Biochemist: The target is a PA2169 family four-helix-bundle protein from Hymenobacter: MKAKLSEFSQQRAQFAADLHQHAQQFGINPEQEGTVEGALTDAAAALHRGWINIKSAVTGQDAPAILGECETGDSTALSSYEAALRSKELPVEARNVIQKQHGKILSTKNWITQHKGS

The starting design is an 85-residue minibinder: MSEKEIIEEIAKEFAKLSPEELDKKVKELKDFLTKEIDKRIEKVTKDEEKIELLKLGRDYFVNNFLIQVLIGVIILIIKILKSNN

Predicted starting complex, target first:
Amino acid sequence: MKAKLSEFSQQRAQFAADLHQHAQQFGINPEQEGTVEGALTDAAAALHRGWINIKSAVTGQDAPAILGECETGDSTALSSYEAALRSKELPVEARNVIQKQHGKILSTKNWITQHKGS
Amino acid sequence: MSEKEIIEEIAKEFAKLSPEELDKKVKELKDFLTKEIDKRIEKVTKDEEKIELLKLGRDYFVNNFLIQVLIGVIILIIKILKSNN
Repeated sequence: MKAKLSEFSQQRAQFAADLHQHAQQFGINPEQEGTVEGALTDAAAALHRGWINIKSAVTGQDAPAILGECETGDSTALSSYEAALRSKELPVEARNVIQKQHGKILSTKNWITQHKGS
Repeated sequence: MSEKEIIEEIAKEFAKLSPEELDKKVKELKDFLTKEIDKRIEKVTKDEEKIELLKLGRDYFVNNFLIQVLIGVIILIIKILKSNN
């Protein structure tokens, strides 16, 4: 259980790093500065719900509950990948990265579904 | 606001940033989420095995959140580039 969650967590950290690097390669807005104050406020709202789910899955329930939360998160992430892959404007490099990551997340979700007990 | 809407709004803000500012702000967002969850973990339990599981859940949530933001950023930047060409 913990070994698999650690493996999946490392996978996601690497995927985030890869996407971050590609976003920087495409970022070309030298004359515009965005604000992030709204972003942190919005993130705090999402964090509150994510925290409640993580806490409930670990402190008040058995191990299958944490896998259910991971499965839900994977489904949401896969939706973002699939939306991106529908864009015909996606450059080949970005498309290849996103497509590869999508396949690996799908494999991880399928493993979780088989092992969460439902 | 739904989590999807939150992610989309953050991606819109981040897509406007220079590459250097984007790097800084992604790190700030990751640190913010991580630190806020760590504060909450400290209040819930002293059990080392539960802390370890909570931190794994933290990393899973934070990195999935960042992934979704960054995909949104990439798509928005590409749309901007296409509208200029």

Where do they meet?

Structural biologist: The binder's three helices lie against a mostly helical site. Helix 1 meets the target around V36 to A46, helix 2 reaches target L47 and W51, and helix 3 runs from target K2 past R12 and L19 to E89. Both the structures and the verdicts on binding come from computation, with nothing measured.

Biochemist: Every swap is in the binder, and each design is compared with the parent, the best so far. Take L53F and I74Y in helix 3. L53 touches target K2, and I74 target L19 and A23. Is predicted binding enhanced?

Structural biologist: No, diminished. F53 adds target V58 and A63, while Y74 leaves target L19 for H22, F26, A94 and I98. The rings reach more residues but may fit less well. The parent stays.

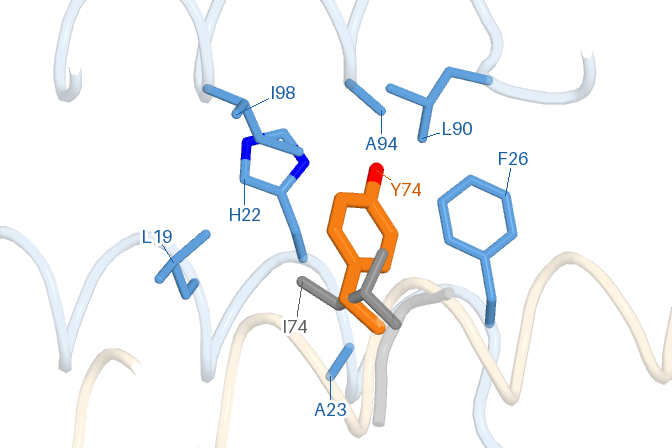
I74Y near target L19, A23 and F26, with the old side chain gray, the new one orange and target residues blue. Only one of the repeated predictions is pictured each time, with dashes for its possible hydrogen bonds; only those that persist from model to model count as bonds in the text.

Biochemist: A15 in helix 1 has no steady contact, and L56 in helix 3 rests on target L5 and S6. Is modelled binding impaired by A15I with L56Q?

Structural biologist: Yes, impaired. I15 only grazes target I28 and N29, and Q56 keeps target L5 but loses S6. A polar amide probably suits that leucine neighbour poorly, though neither swap is isolated.

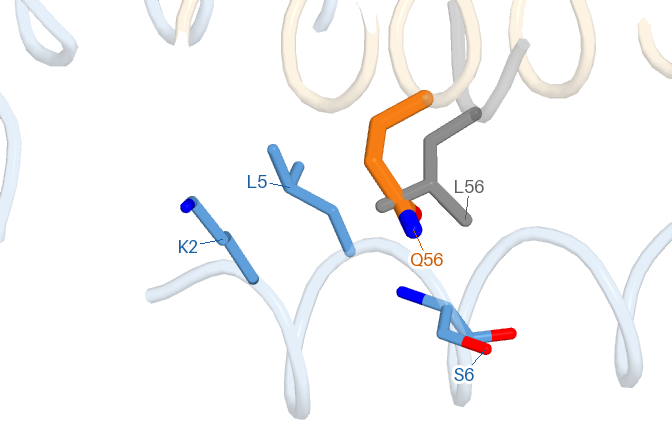
L56Q beside target K2, L5 and S6.

Biochemist: In helix 3, F65 touches target A46, and L70 target L19 and H20. What is the expected affinity change for F65H with L70V?

Structural biologist: A large decrease. H65 has no lasting contact, while V70 keeps the leucine's partners. Replacing a hydrophobic ring with a more polar one is a plausible cause, but the shorter valine may also pack more loosely.

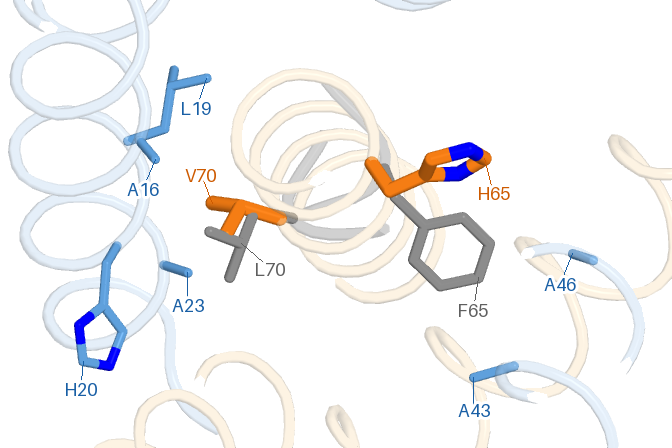
L70V and F65H with target L19, H20, A43 and A46.

Biochemist: V44 in helix 2 touches target K55. In helix 3, N64 hydrogen-bonds to target R12, and L81 touches target I28. Do V44F, N64L and L81K enhance predicted binding?

Structural biologist: Yes, they do, and all three are carried forward. F44 adds target W51, L64 trades the hydrogen bond for packing against target R12 and G73, and K81 adds a hydrogen bond to the backbone of target F26. Burying more nonpolar surface may help, but the credit cannot be divided.

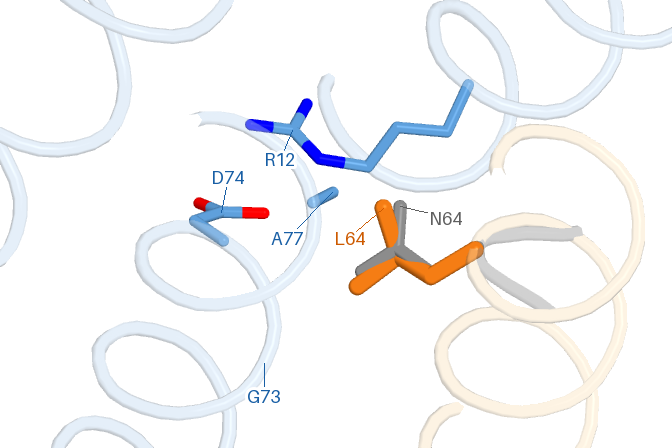
N64L among target R12, G73, D74 and A77.

Biochemist: In this parent, D23 in helix 2 hydrogen-bonds to target H20 and touches Q24, while Q68 in helix 3 lies on target T76 and A77. Is computed binding impaired by D23N with Q68N?

Structural biologist: Yes, impaired. N23 keeps its hydrogen bond, and the shorter N68 exchanges its packing for a hydrogen bond to target S80. The cost could lie in that exchange or in removing the negative charge beside the target histidine.

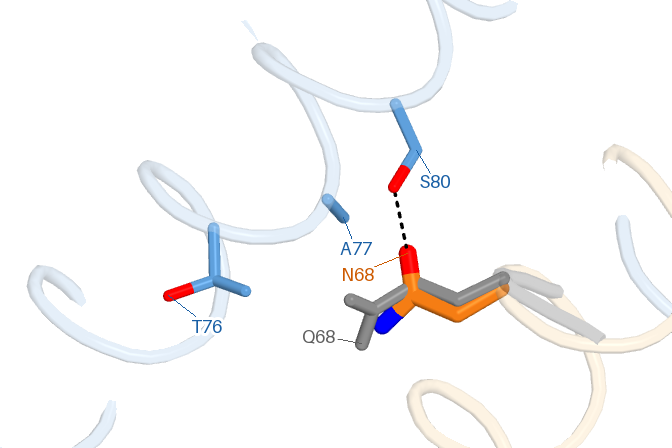
Q68N beside target T76, A77 and S80.

Biochemist: In helix 3, L56 now touches target S6, and G57 just brushes target I54. What affinity change is expected for L56I with G57M?

Structural biologist: An increase, so this becomes the parent. I56 contacts target K2, L5 and S6, with a backbone hydrogen bond to target S9. M57 reaches target I54, I66 and C70, and probably fills hydrophobic space that glycine leaves empty. Either swap may contribute.

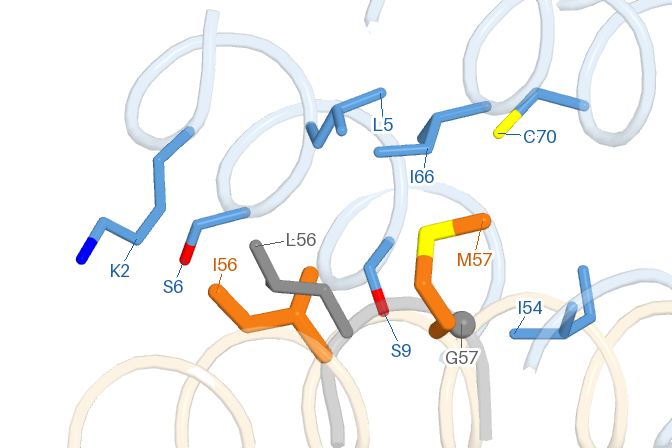
L56I and G57M with target L5, S9, I54, I66 and C70.

Biochemist: Also in helix 3, E49 skims target K2, and L64 sits against target R12 and G73. Does E49K with L64M enhance modelled binding?

Structural biologist: No, it is diminished. K49 finds no steady partner. M64 touches target R12, D74 and A77, while binder Y60 loses its packing against target D74. Methionine may crowd the tyrosine, or the new lysine may be repelled by target K2.

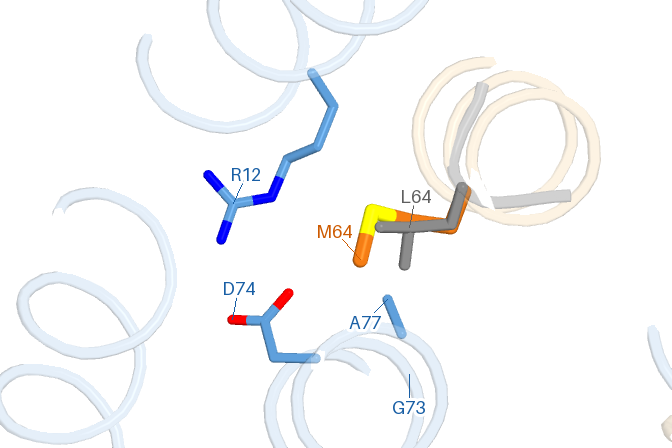
L64M among target R12, G73, D74 and A77.

Biochemist: Along that helix, D59 hardly reaches target S9, while K81 bonds to the backbone of target F26 and touches I28. Is predicted binding impaired by D59H with K81F?

Structural biologist: No, it's preserved, and the parent stays. H59 hydrogen-bonds to target S9, but binder I56 and Y60 lose their backbone bonds to that serine. F81 keeps only target I28. Gains and losses may cancel.

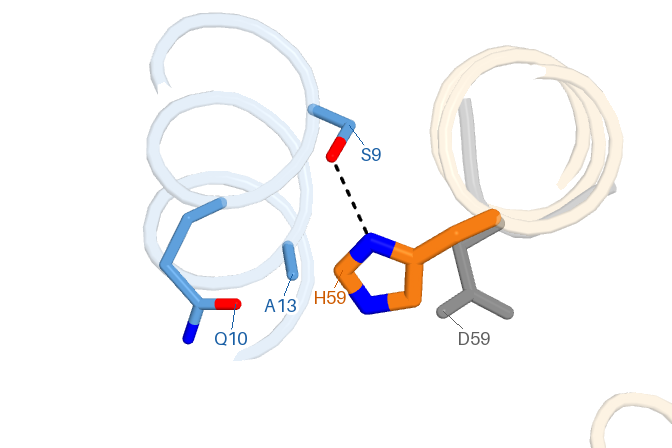
D59H near target S9, Q10 and A13.

Biochemist: D59 again has only its glancing contact with target S9, and K79, later in helix 3, grazes target E89. What is the expected affinity change for D59T with K79R?

Structural biologist: None to speak of. T59 settles against target S9, the same backbone bonds disappear, and R79 still only grazes target E89. Again, a new contact with the serine seems merely to replace existing ones.

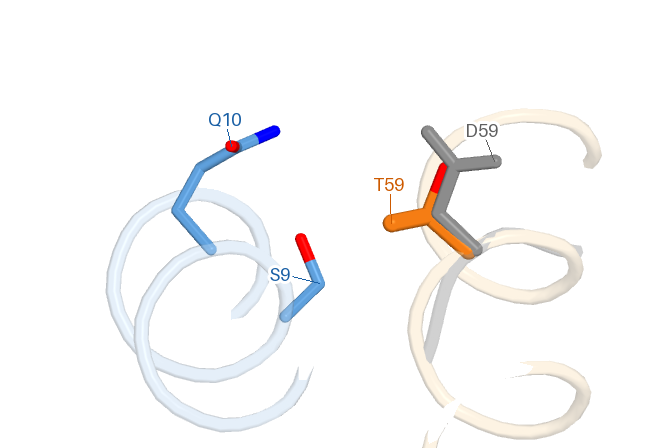
D59T beside target S9 and Q10.

Biochemist: L33 in helix 2 contacts target A43 and L47, and L54 in helix 3 contacts target W51 and V58. Is computed binding enhanced by L33F with L54E?

Structural biologist: No, diminished. F33 keeps the same partners. E54 forms a salt bridge with target K55 but leaves W51, and binder F44 loses target K55 and T59. The charge pair probably fails to repay the lost packing, although the bulkier F33 could share the blame.

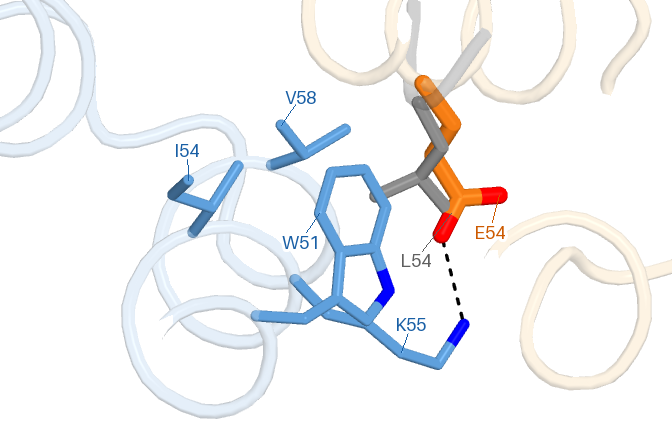
L54E with target W51, I54, K55 and V58.

Biochemist: Late in helix 3, V73 brushes target A23, and K82 lies against target E89. Is modelled binding impaired by V73I with K82E?

Structural biologist: No, it's preserved. I73 remains marginal, and E82 still touches target E89 despite their like charges. Solvent may screen the repulsion so near the binder's end. Neither swap is kept.

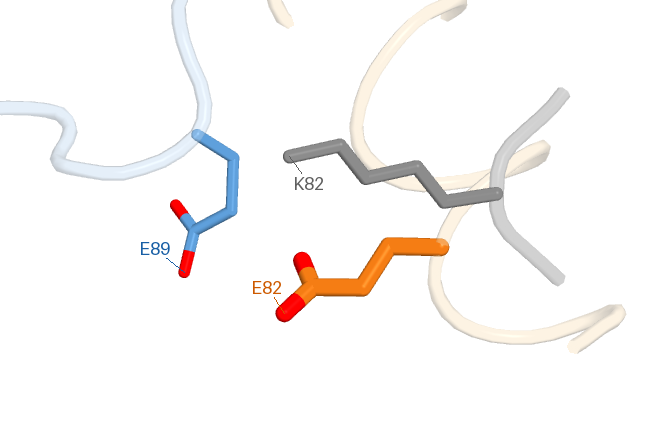
K82E beside target E89.

Biochemist: L54 sits on target W51 and V58, and I77, further along helix 3, on target F26 and G27. What affinity change is predicted for L54W with I77F?

Structural biologist: A decrease. W54 keeps target W51 but exchanges V58 for K55, and binder R40 loses target W51. F77 adds target A23. Either ring may be too bulky where an aliphatic side chain already fits.

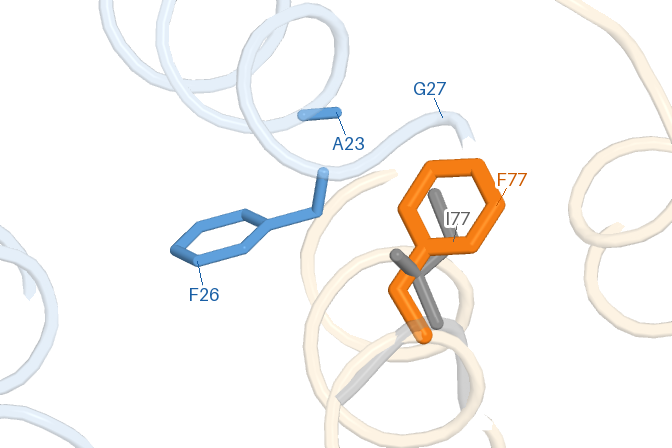
I77F against target A23, F26 and G27.

Biochemist: I10 in helix 1 touches target A39, and I71 in helix 3 touches target L19, S80 and Y81. Does I10V with I71L enhance predicted binding?

Structural biologist: No, it is essentially unaltered. Both retain their partners, and L71 adds target I98. These sites appear to tolerate small changes of hydrophobic shape, so the parent stands.

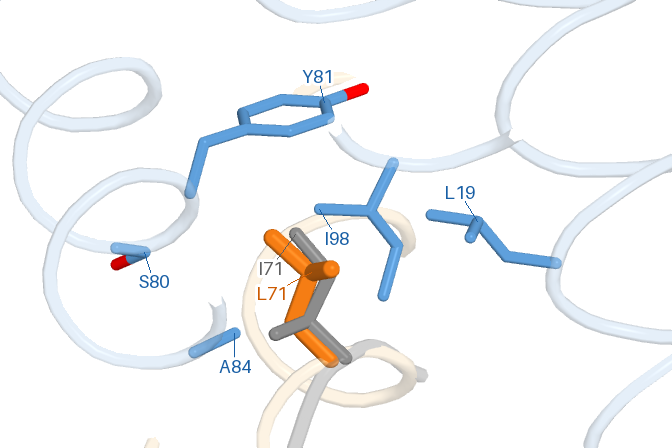
I71L among target L19, S80, Y81 and I98.

Biochemist: E13 in helix 1 scarcely meets target T35, while I78 in helix 3 rests on target E89 and P91. Is computed binding impaired by E13L with I78F?

Structural biologist: Not at all; it's enhanced, and both swaps join the parent. L13 contacts target V36, and F78 adds target F26. Binder L17 also reaches target V36, and binder S18 hydrogen-bonds to target E33. Better hydrophobic cover at either end of these swaps' reach, on the valine or the aromatic ring, could explain the gain.

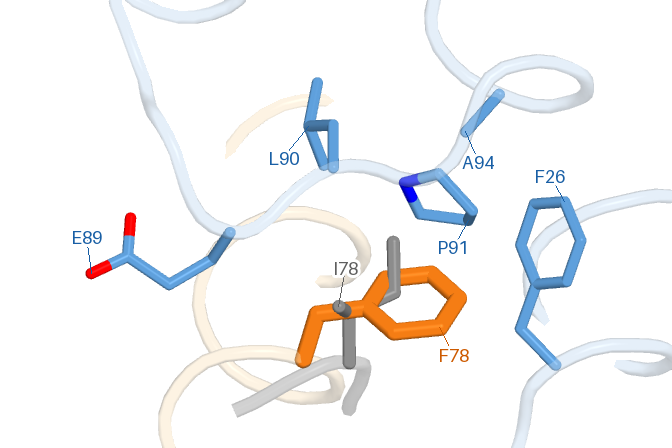
I78F with target F26, E89, L90 and P91.

Biochemist: K16 in helix 1 skims target P30, E33 and G34, and Q68 now lies on target T76, A77 and S80. What is the expected affinity change for K16A with Q68N?

Structural biologist: None to speak of. A16 stays peripheral, and N68 again trades packing for a hydrogen bond to target S80. Q68N therefore need not be costly. That hints at D23N in the earlier loss, though the parent and companion swap both differ.

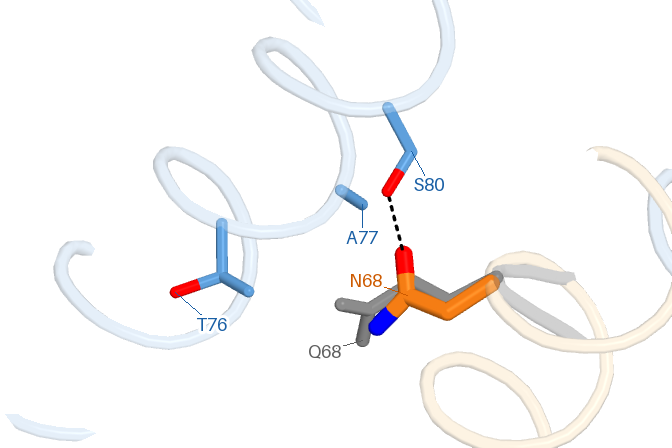
Q68N near target T76, A77 and S80.

Biochemist: I77 contacts target F26 and G27, and K82 contacts target E89. Is modelled binding enhanced by I77L with K82R?

Structural biologist: No, diminished. L77 keeps the same partners, while R82 leaves target E89 and just brushes K88. Far along the chain, binder L13 and L17 lose target V36. The local contacts don't readily explain that effect of such conservative swaps.

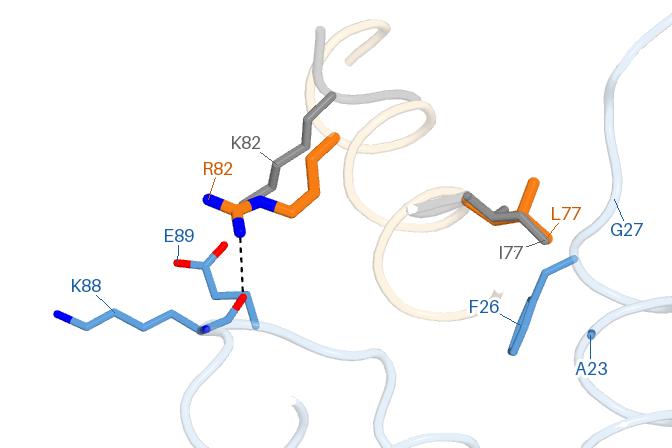
I77L and K82R with target F26, G27, K88 and E89.

Biochemist: M1 at the binder's tip grazes target D42. R40 in helix 2 lies on target L47 and W51, and F61 in helix 3 on target I54, E69 and C70. Do M1P, R40D and F61S impair predicted binding?

Structural biologist: No, it's preserved, with no change of parent. P1 and S61 make only faint contacts, but D40 hydrogen-bonds to target W51 and forms a salt bridge with target K55. Those bonds may offset the lost packing, so this doesn't show that F61 is dispensable.

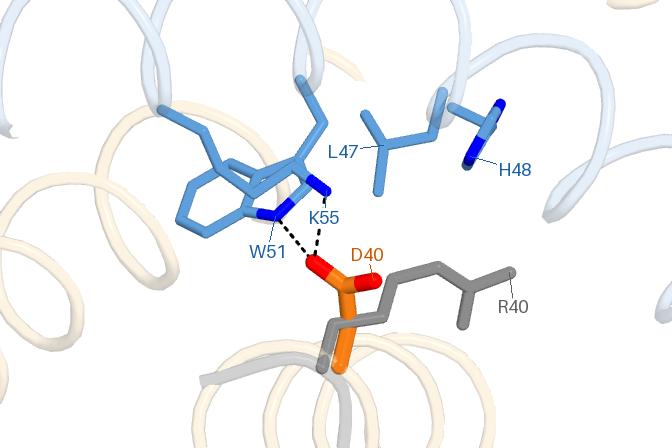
R40D near target L47, H48, W51 and K55.

Biochemist: In helix 3, M57 touches target I54, I66 and C70, and F78 touches target F26, E89 and P91. What affinity change is expected for M57L with F78M?

Structural biologist: Essentially none. L57 exchanges target C70 for W51, and M78 keeps the ring's partners. Both sites seem to accept more than one sizeable hydrophobic side chain.

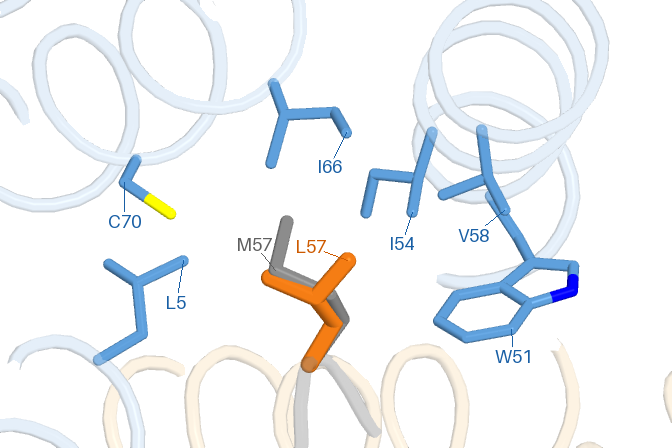
M57L among target W51, I54, I66 and C70.

Biochemist: Which design is best overall?

Structural biologist: The one carrying E13L, V44F, L56I, G57M, N64L, I78F and L81K. Its predicted binding is far better than that of the starting design, and its interface is modelled with confidence: MSEKEIIEEIAKLFAKLSPEELDKKVKELKDFLTKEIDKRIEKFTKDEEKIELLKIMRDYFVNLFLIQVLIGVIILIFKIKKSNN

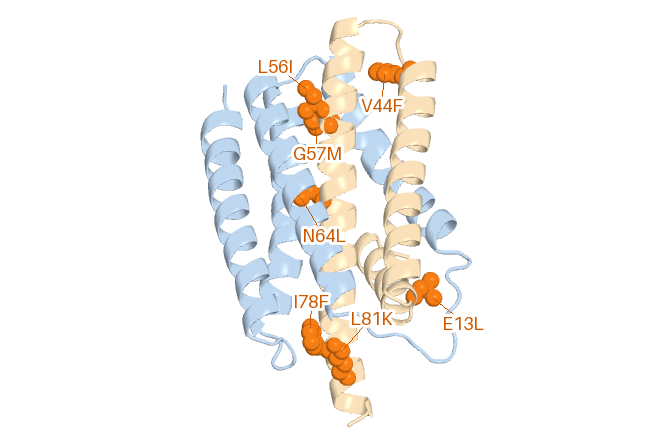
The final complex, with the target pale blue, the binder pale orange and side chains that differ from the start as orange spheres.

Biochemist: What does this target want from a binder?

Structural biologist: The predictions favor broad hydrophobic packing led by helix 3, though every swap comes with a companion, so individual preferences are inferences. At the centre, binder Y60 hydrogen-bonds to target R12 and D74, while binder I67, L70 and I71 cover target L19.

Around that core, they favor isoleucine at binder position 56, methionine or leucine at 57 against target I54 and I66, leucine at 64, and phenylalanine or methionine at 78 against target F26. On the other helices, they favor leucine at 13 for target V36 and phenylalanine at 44 for target W51. Binder positions 59, 79 and 81 look more permissive.

They also favor keeping binder F65 with L70, whose joint replacement brings the largest predicted loss, and the aliphatic L54, I74 and I77. Avoid polar swaps at 54, 56 and 65, and large rings at 53, 54, 74 and 77. A new hydrogen bond or salt bridge bought by giving up packing brings no predicted gain in these designs.